# Mutating a minibinder against an antitoxin protein

The target is an antitoxin Xre/MbcA/ParS-like toxin-binding domain-containing protein.

Target sequence: MISQPEKEESRVSVAGRKARAYRPSVDATREVVRKKLGDIPEEVFSSRKMFIDVSRKGIPGDWVKSVVEATGLREAFLGILNIDSGNLSRVYRRKALPKETSEEVLDAVRLLRQAADVWESYDLAMQWFKSPVPALGDERPLDLIDTFEGRRWISQVLNKIEYGEFS

Starting binder: MSDDEEKLKRLREQFQWYSKLFEKRLKEIREELKEYEESSDDDDDDDEDDEEELREILERAERVMRRNYNAYELILEFLQ

Predicted structure:
Amino acid sequence: MISQPEKEESRVSVAGRKARAYRPSVDATREVVRKKLGDIPEEVFSSRKMFIDVSRKGIPGDWVKSVVEATGLREAFLGILNIDSGNLSRVYRRKALPKETSEEVLDAVRLLRQAADVWESYDLAMQWFKSPVPALGDERPLDLIDTFEGRRWISQVLNKIEYGEFS
Amino acid sequence: MSDDEEKLKRLREQFQWYSKLFEKRLKEIREELKEYEESSDDDDDDDEDDEEELREILERAERVMRRNYNAYELILEFLQ
Repeated sequence: MISQPEKEESRVSVAGRKARAYRPSVDATREVVRKKLGDIPEEVFSSRKMFIDVSRKGIPGDWVKSVVEATGLREAFLGILNIDSGNLSRVYRRKALPKETSEEVLDAVRLLRQAADVWESYDLAMQWFKSPVPALGDERPLDLIDTFEGRRWISQVLNKIEYGEFS
Repeated sequence: MSDDEEKLKRLREQFQWYSKLFEKRLKEIREELKEYEESSDDDDDDDEDDEEELREILERAERVMRRNYNAYELILEFLQ
């Protein structure tokens, strides 16, 4: 409780960080995506070695199910997984997905986390993903997320928004 | 109708979207600062927690302004 909704505390005490180190909008925005990591440590998205190790072990299919449910991006993940919709339940039952598929899913989630961080809201990030973006050749990010090069291009645009044009 | 007219329409929509978003974020920051000022009139105003809270609000304001400028620069690159 840094503050109400969570910042409305007794006025005899200091700001609402008493229960929490408050960056509530940023933490709340990431919580949807982070909350569905399950057994996969969050460090997978910031540690190259962890990303490699988790990919080689293979991510669980039920983790992918949680990601699809949390993001609401079923069609995008069919493309990322390169499968028809009738095969999605078979993916969800896998104990561990192949390395290449695991990398594709992890990279997509890393990108969604980057977008949610830039826009400070998953919902706003999704509105952006569903809109044609001039810097992406008027493509929607949602239509590019199924390829490695598309995800790199989206990430580059997000970096330019976050940090500016670096020469 | 033309491809150029369609591009201009999408560009206008992007400009409006970024402007609306940044106005909303600035309003949120003003409210956070007002709440900080109201709570910081307690007798422990030089508490490290109060200083940290103010710093975080100001850092968020800087990020919002930077992102706004960068988003507009991307729009301008498309016009060229």

All structures and binding effects described here are computed predictions, not measurements.

## 1. W17F+E32D

Q: Binder Trp17 rests against target Trp119 and Trp128, while binder Glu32 has no lasting contact. How does W17F+E32D compare with the start?

A: It ranks far higher and becomes the current lead. In a shifted pose, Phe17 meets target Trp128 and Ser131, and Asp32 forms a salt bridge with target Arg23. The smaller ring may let the first helix settle better, but either mutation could be responsible.

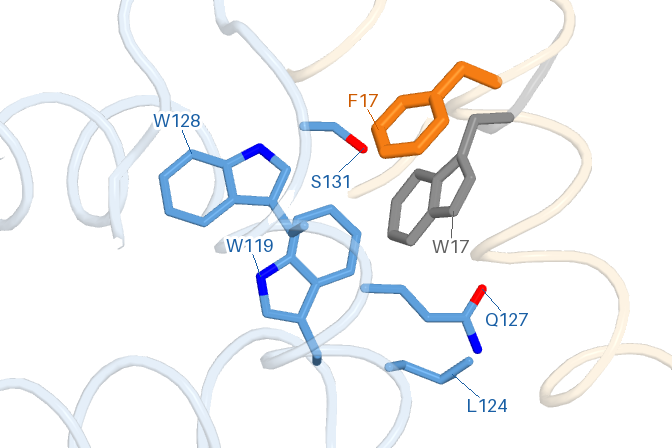
W17F near target Trp119, Trp128 and Ser131, with the old side chain gray, the new one orange and target residues blue. Dashes in these pictures mark polar contacts in a single prediction; the discussion ignores those that don't recur across predictions.

## 2. E31Q+R67D

Q: Binder Arg67 forms salt bridges with target Glu120 and Glu162, hydrogen-bonds to Val118's backbone and touches Ile161. Binder Glu31 has no regular partner. What does E31Q+R67D do?

A: It is predicted to impair binding severely, and no reliable pose emerges. Aspartate probably puts a repulsive charge near two target glutamates.

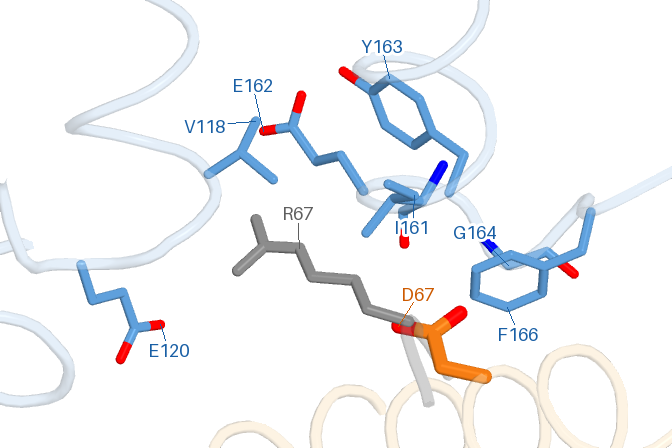
R67D beside target Val118, Glu120, Ile161 and Glu162.

## 3. A71E+F78V

Q: Binder Phe78 lies against target Pro134 and Ala135; binder Ala71 makes no consistent contact. How does A71E+F78V fare?

A: By the model, it is far less likely to bind, and its placement is uncertain. Valine may cover too little of this nonpolar loop, or Glu71 may bring charge too close to the interface.

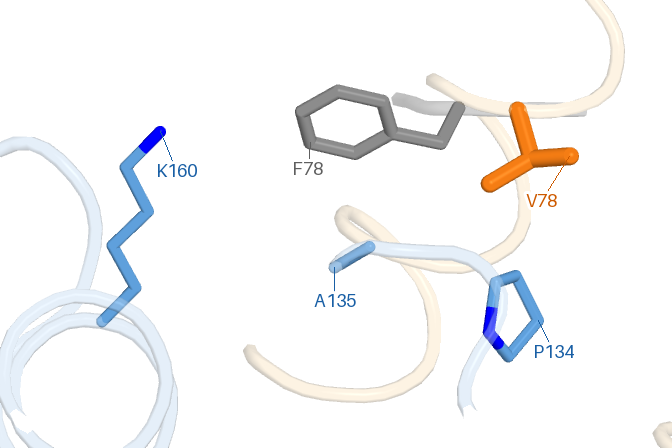
F78V with target Pro134, Ala135 and Lys160.

## 4. N70V

Q: Binder Asn70 hydrogen-bonds to the backbone of target Ile161 and touches Gly164. What follows from N70V?

A: Predicted affinity is much lower, with no dependable pose. This lone mutation suggests the hydrogen bond matters, since valine's side chain cannot form one, though its branched shape may also fit poorly.

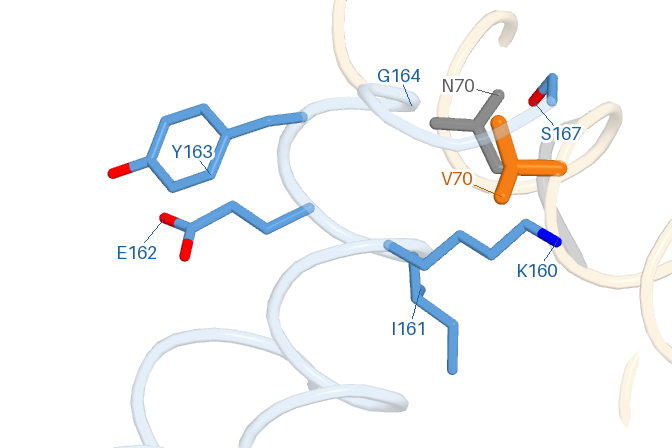
N70V near target Ile161 and Gly164.

## 5. I57V+F78W

Q: Binder Ile57 has no stable target contact, and Phe78 covers target Pro134 and Ala135. Where does I57V+F78W rank?

A: Far lower than the current lead. Trp78 keeps only Pro134, the binder moves, and its Arg66 loses a salt bridge to target Glu162. The larger ring may fit this loop poorly, although Val57 could also alter the binder's own packing.

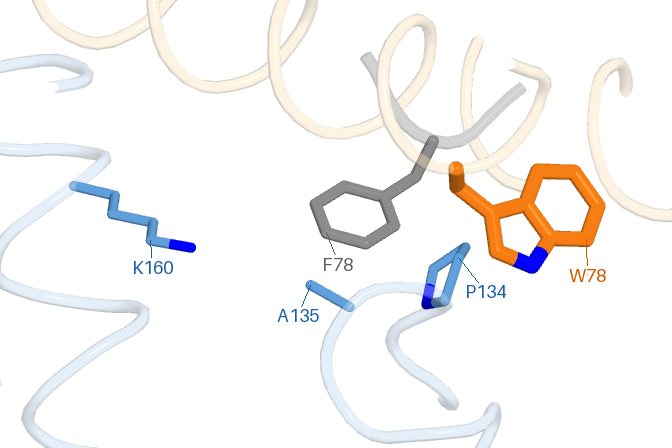
F78W beside target Pro134 and Ala135.

## 6. E37H+D42Y

Q: Neither Glu37, in the binder's first helix, nor Asp42, in its loop, steadily touches the target. What does E37H+D42Y change?

A: The design ranks about level, so the current lead stays. The pose shifts, but neither new residue engages the target, which probably explains the tie.

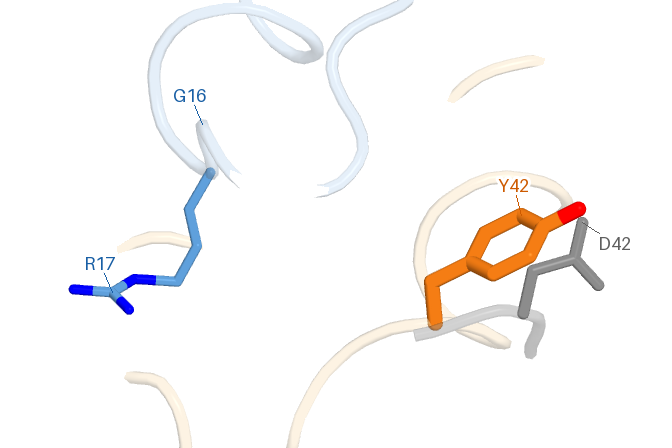
D42Y with target Gly16 and Arg17.

## 7. S39N+S40H

Q: Binder Ser39 and Ser40 sit where the first helix ends, without regular target partners. How does S39N+S40H compare?

A: Predicted affinity is essentially unchanged, and the mutations are not kept. Neither replacement finds a partner, so this junction seems to contribute little directly.

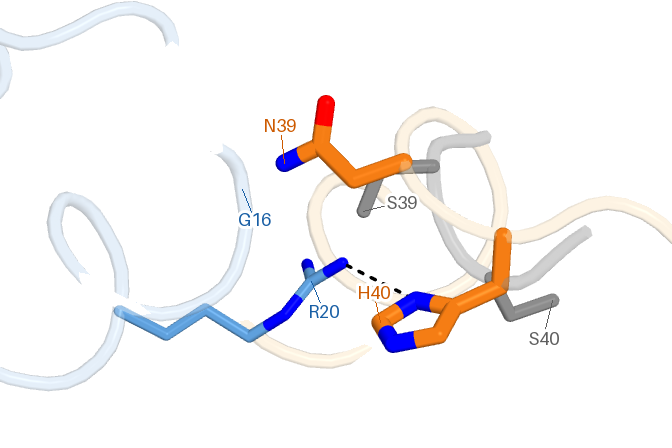
S39N+S40H with target Gly16 and Arg20, the old binder superimposed on the new pose.

## 8. S39A+E56S

Q: Binder Glu56, in the second helix, also lacks a lasting target contact. What happens when it changes along with Ser39, in S39A+E56S?

A: The design is far inferior by the score. Ala39 grazes target Arg17, and the binder repositions, trading contacts at target Ser131, Gln127 and Leu124 for others at Trp119 and Glu120. These exchanges do not explain so large a drop.

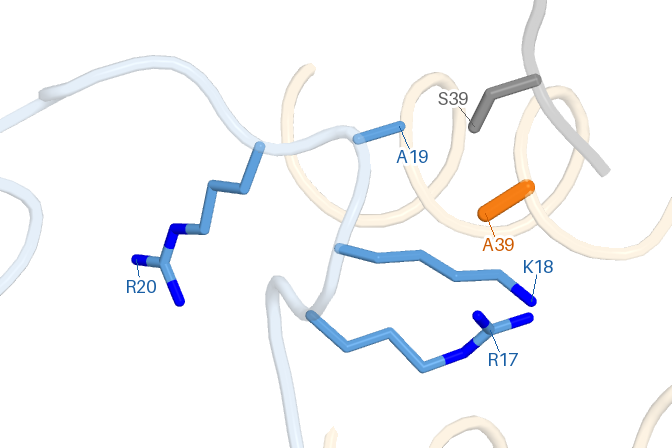
S39A near target Arg17 and Lys18.

## 9. Y18V+L74Y

Q: Binder Tyr18 presses against target Trp119 and Trp128, hydrogen-bonding to the latter. Binder Leu74 touches target Lys160. What is the effect of Y18V+L74Y?

A: It ranks far lower and cannot be placed with confidence. Losing Tyr18's ring and hydroxyl is a plausible cause, as is crowding by Tyr74.

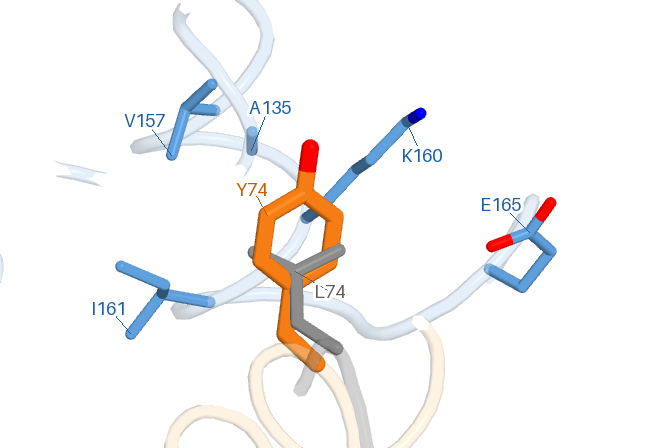
L74Y among target Ala135, Lys160 and Ile161.

## 10. R10N

Q: Binder Arg10 forms a salt bridge with target Asp138. How does R10N fare?

A: It is predicted to improve binding and becomes the current lead. Asn10 hydrogen-bonds to Asp138 and touches target Pro132. As the pose adjusts, binder Gln14 gains a hydrogen bond to target Trp128, and binder Phe17 reaches target Trp119. A shorter polar side chain may seat the helix better, outweighing the lost charge pair.

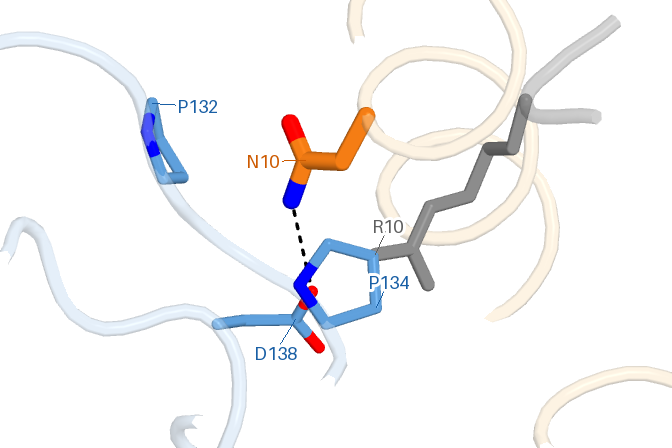
R10N with target Pro132 and Asp138, the old binder superimposed on the new pose.

## 11. K7E+Q14Y

Q: Binder Lys7 brushes target Asp138. Binder Gln14 hydrogen-bonds to target Trp128 and contacts Val133 and Pro134. What does K7E+Q14Y do?

A: Predicted affinity is far lower, and the pose is unresolved. Tyrosine may be too bulky for glutamine's niche, while Glu7 could repel Asp138.

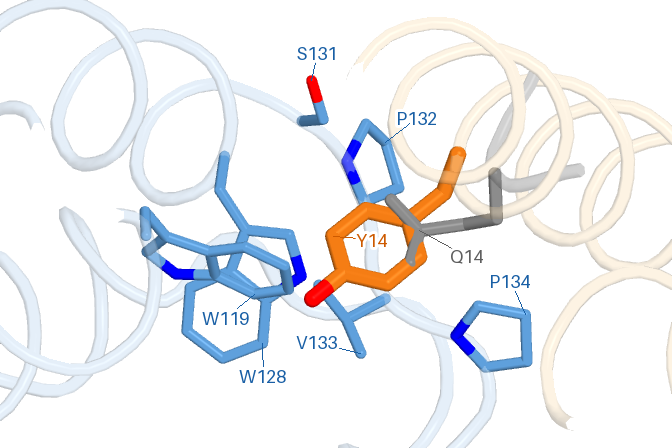
Q14Y with target Trp128, Val133 and Pro134, the variant superimposed on the earlier pose.

## 12. K27D+R67N

Q: Binder Lys27 has no consistent contact, while Arg67 engages target Val118, Glu120, Ile161 and Glu162. How does K27D+R67N compare?

A: The model finds it much less likely to bind and gives no trustworthy pose. Asparagine probably replaces neither arginine's charge nor its nonpolar stem, though Asp27 may share the blame.

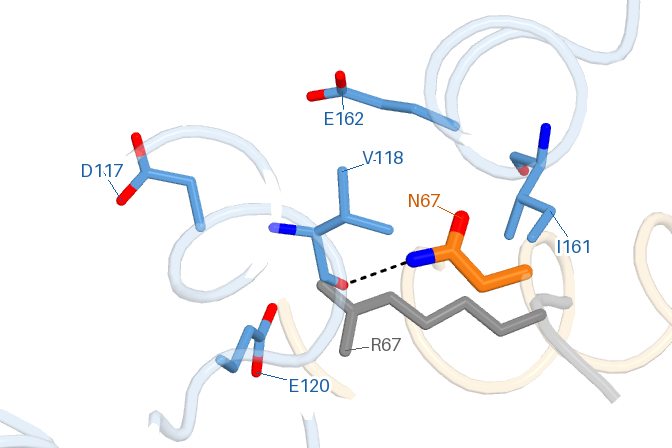
R67N near target Val118, Glu120 and Glu162.

## 13. D32Y+E77N

Q: Binder Asp32 now just reaches target Lys18, and binder Glu77 sits near the like-charged target Glu165. Where does D32Y+E77N rank?

A: Lower than the current lead. Tyr32 rests on target Ala21 and Tyr22, and Asn77 skims Glu165, but the pose moves and binder Arg67 loses its packing against target Ile161. That displacement may cost more than the new contacts and reduced repulsion return.

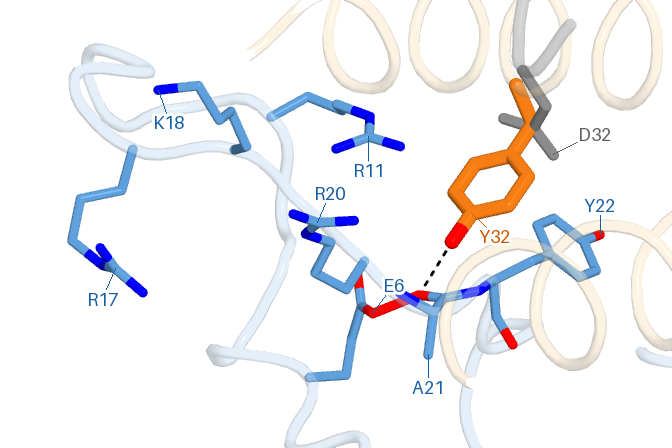
D32Y with target Lys18, Ala21 and Tyr22.

## 14. N10K+F17V

Q: Binder Asn10 contacts target Pro132 and Asp138, and binder Phe17 nestles against target Trp119, Leu124 and Trp128. What follows from N10K+F17V?

A: It is predicted to impair binding greatly. In a changed pose, Lys10 forms a salt bridge with Asp138, but Val17 touches only target Ser131. Valine likely underfills the hydrophobic patch, and lysine may undo the benefit of a short residue at position 10.

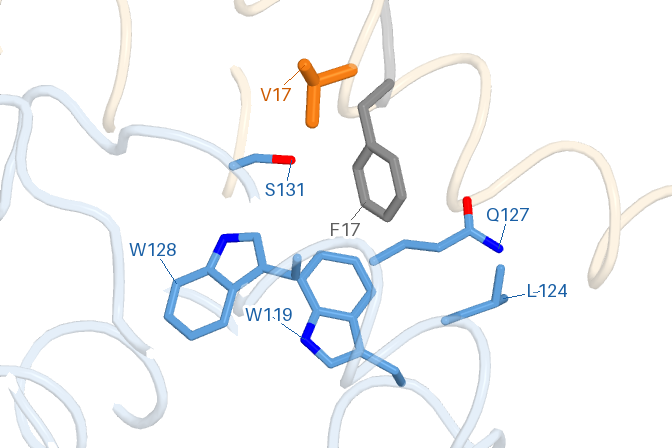
F17V beside target Trp119, Leu124, Trp128 and Ser131.

## 15. F17H+D32E

Q: Binder Phe17 occupies that same patch, and Asp32 lightly touches target Lys18. How does F17H+D32E fare?

A: By the score it is far inferior, with no convincing pose. Histidine keeps a ring but is probably too polar for these neighbours; the effect of Glu32 cannot be separated.

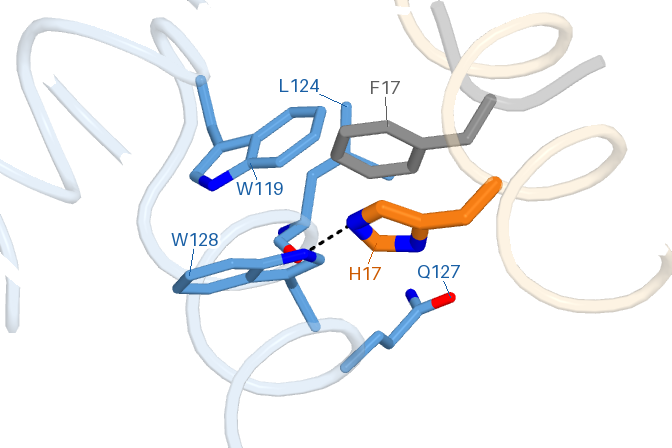
F17H with target Trp119, Leu124 and Trp128.

## 16. E53A+I75L

Q: Neither Glu53 nor Ile75, both in the binder's second helix, holds a target contact in the current lead. What does E53A+I75L do?

A: Predicted affinity is higher, making this the current lead. Leu75 meets target Pro134, while Ala53 has no steady partner. The pose shifts, bringing binder Ala71 onto target Ile161 and moving binder Leu74 from Ile161 to target Ala135. Leucine's shape may suit this nonpolar surface, though helix-favoring alanine could also contribute.

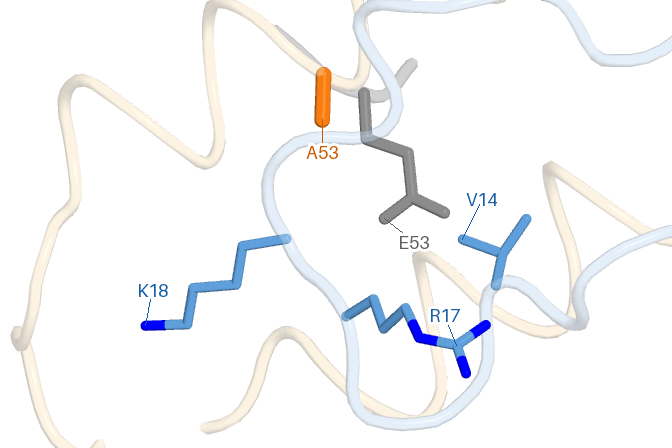
E53A with target Val14, Arg17 and Lys18.

## 17. K24H+D45M

Q: Binder Lys24, in the first helix, and Asp45, in the loop, lack stable target contacts. How does K24H+D45M compare?

A: It is about as likely to bind, by the model, and is not carried forward. The pose moves, but both positions remain unengaged, presumably why little changes.

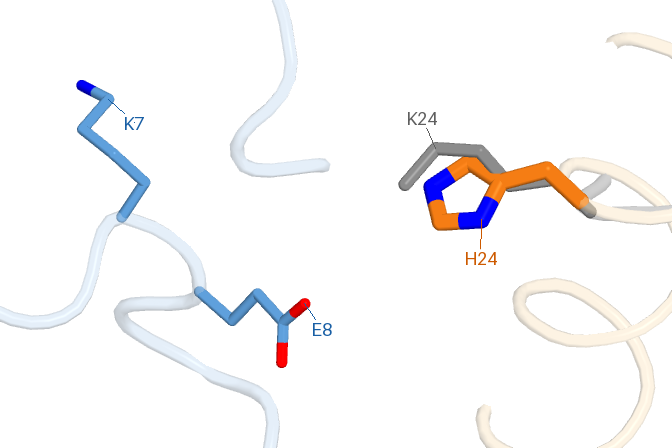
K24H with target Lys7 and Glu8.

## 18. L11I+R67I

Q: Binder Leu11 touches target Pro134. Binder Arg67 still pairs with target Glu120 and Glu162 and lies against Val118 and Ile161. Where does L11I+R67I rank?

A: About level, so the current lead stands. Ile11 keeps Pro134 and Ile67 keeps Ile161. In the shifted pose, binder Arg63 forms salt bridges with both glutamates. Retained nonpolar contact and this substitute arginine may explain why this design holds up where those with Asp67 or Asn67 do not.

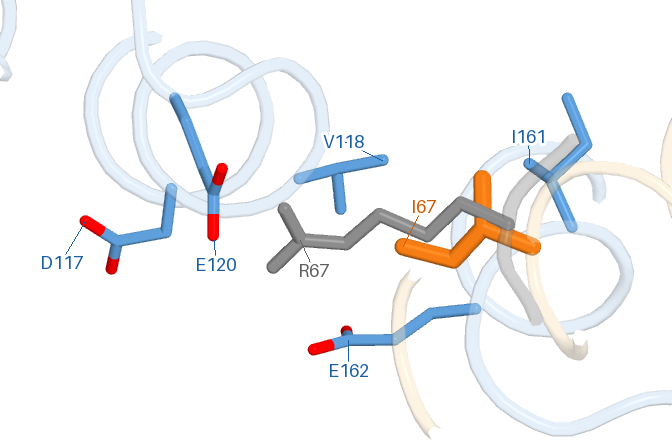
R67I near target Glu120, Ile161 and Glu162.

## What the target wants from a binder

The best design carries R10N+W17F+E32D+E53A+I75L. It ranks far higher than the start, and its interface is predicted with confidence.

Final binder: MSDDEEKLKNLREQFQFYSKLFEKRLKEIREDLKEYEESSDDDDDDDEDDEEALREILERAERVMRRNYNAYELLLEFLQ

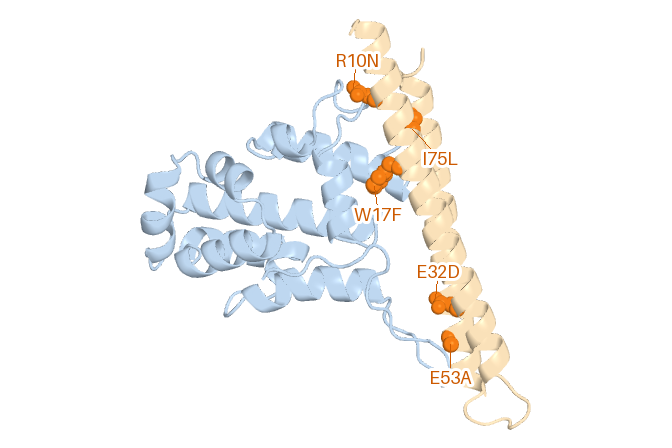
The final complex, with the target pale blue, the binder pale orange and side chains that differ from the start as orange spheres.

On the binder's first helix, the predictions favor Phe17, Tyr18 and Leu21 over the hydrophobic patch around target Trp119 and Trp128, with modest polar residues, Asn10 and Gln14, beside the target's Pro132 to Asp138 loop.

On the second helix, they favor nonpolar Leu74, Leu75 and Phe78 around target Pro134 and Ala135, and a hydrogen-bonding Asn70 at target Ile161's backbone. They also favor positive charge facing target Glu120 and Glu162, supplied by binder Arg67 or, with isoleucine there, apparently by Arg63.

The predictions argue against valine at binder position 70 and long, positive side chains at 10. Less certainly, because the mutations come in pairs, they disfavor short polar residues at 67, valine at 17, 18 or 78, histidine at 17, and extra bulk at 14, 74 or 78.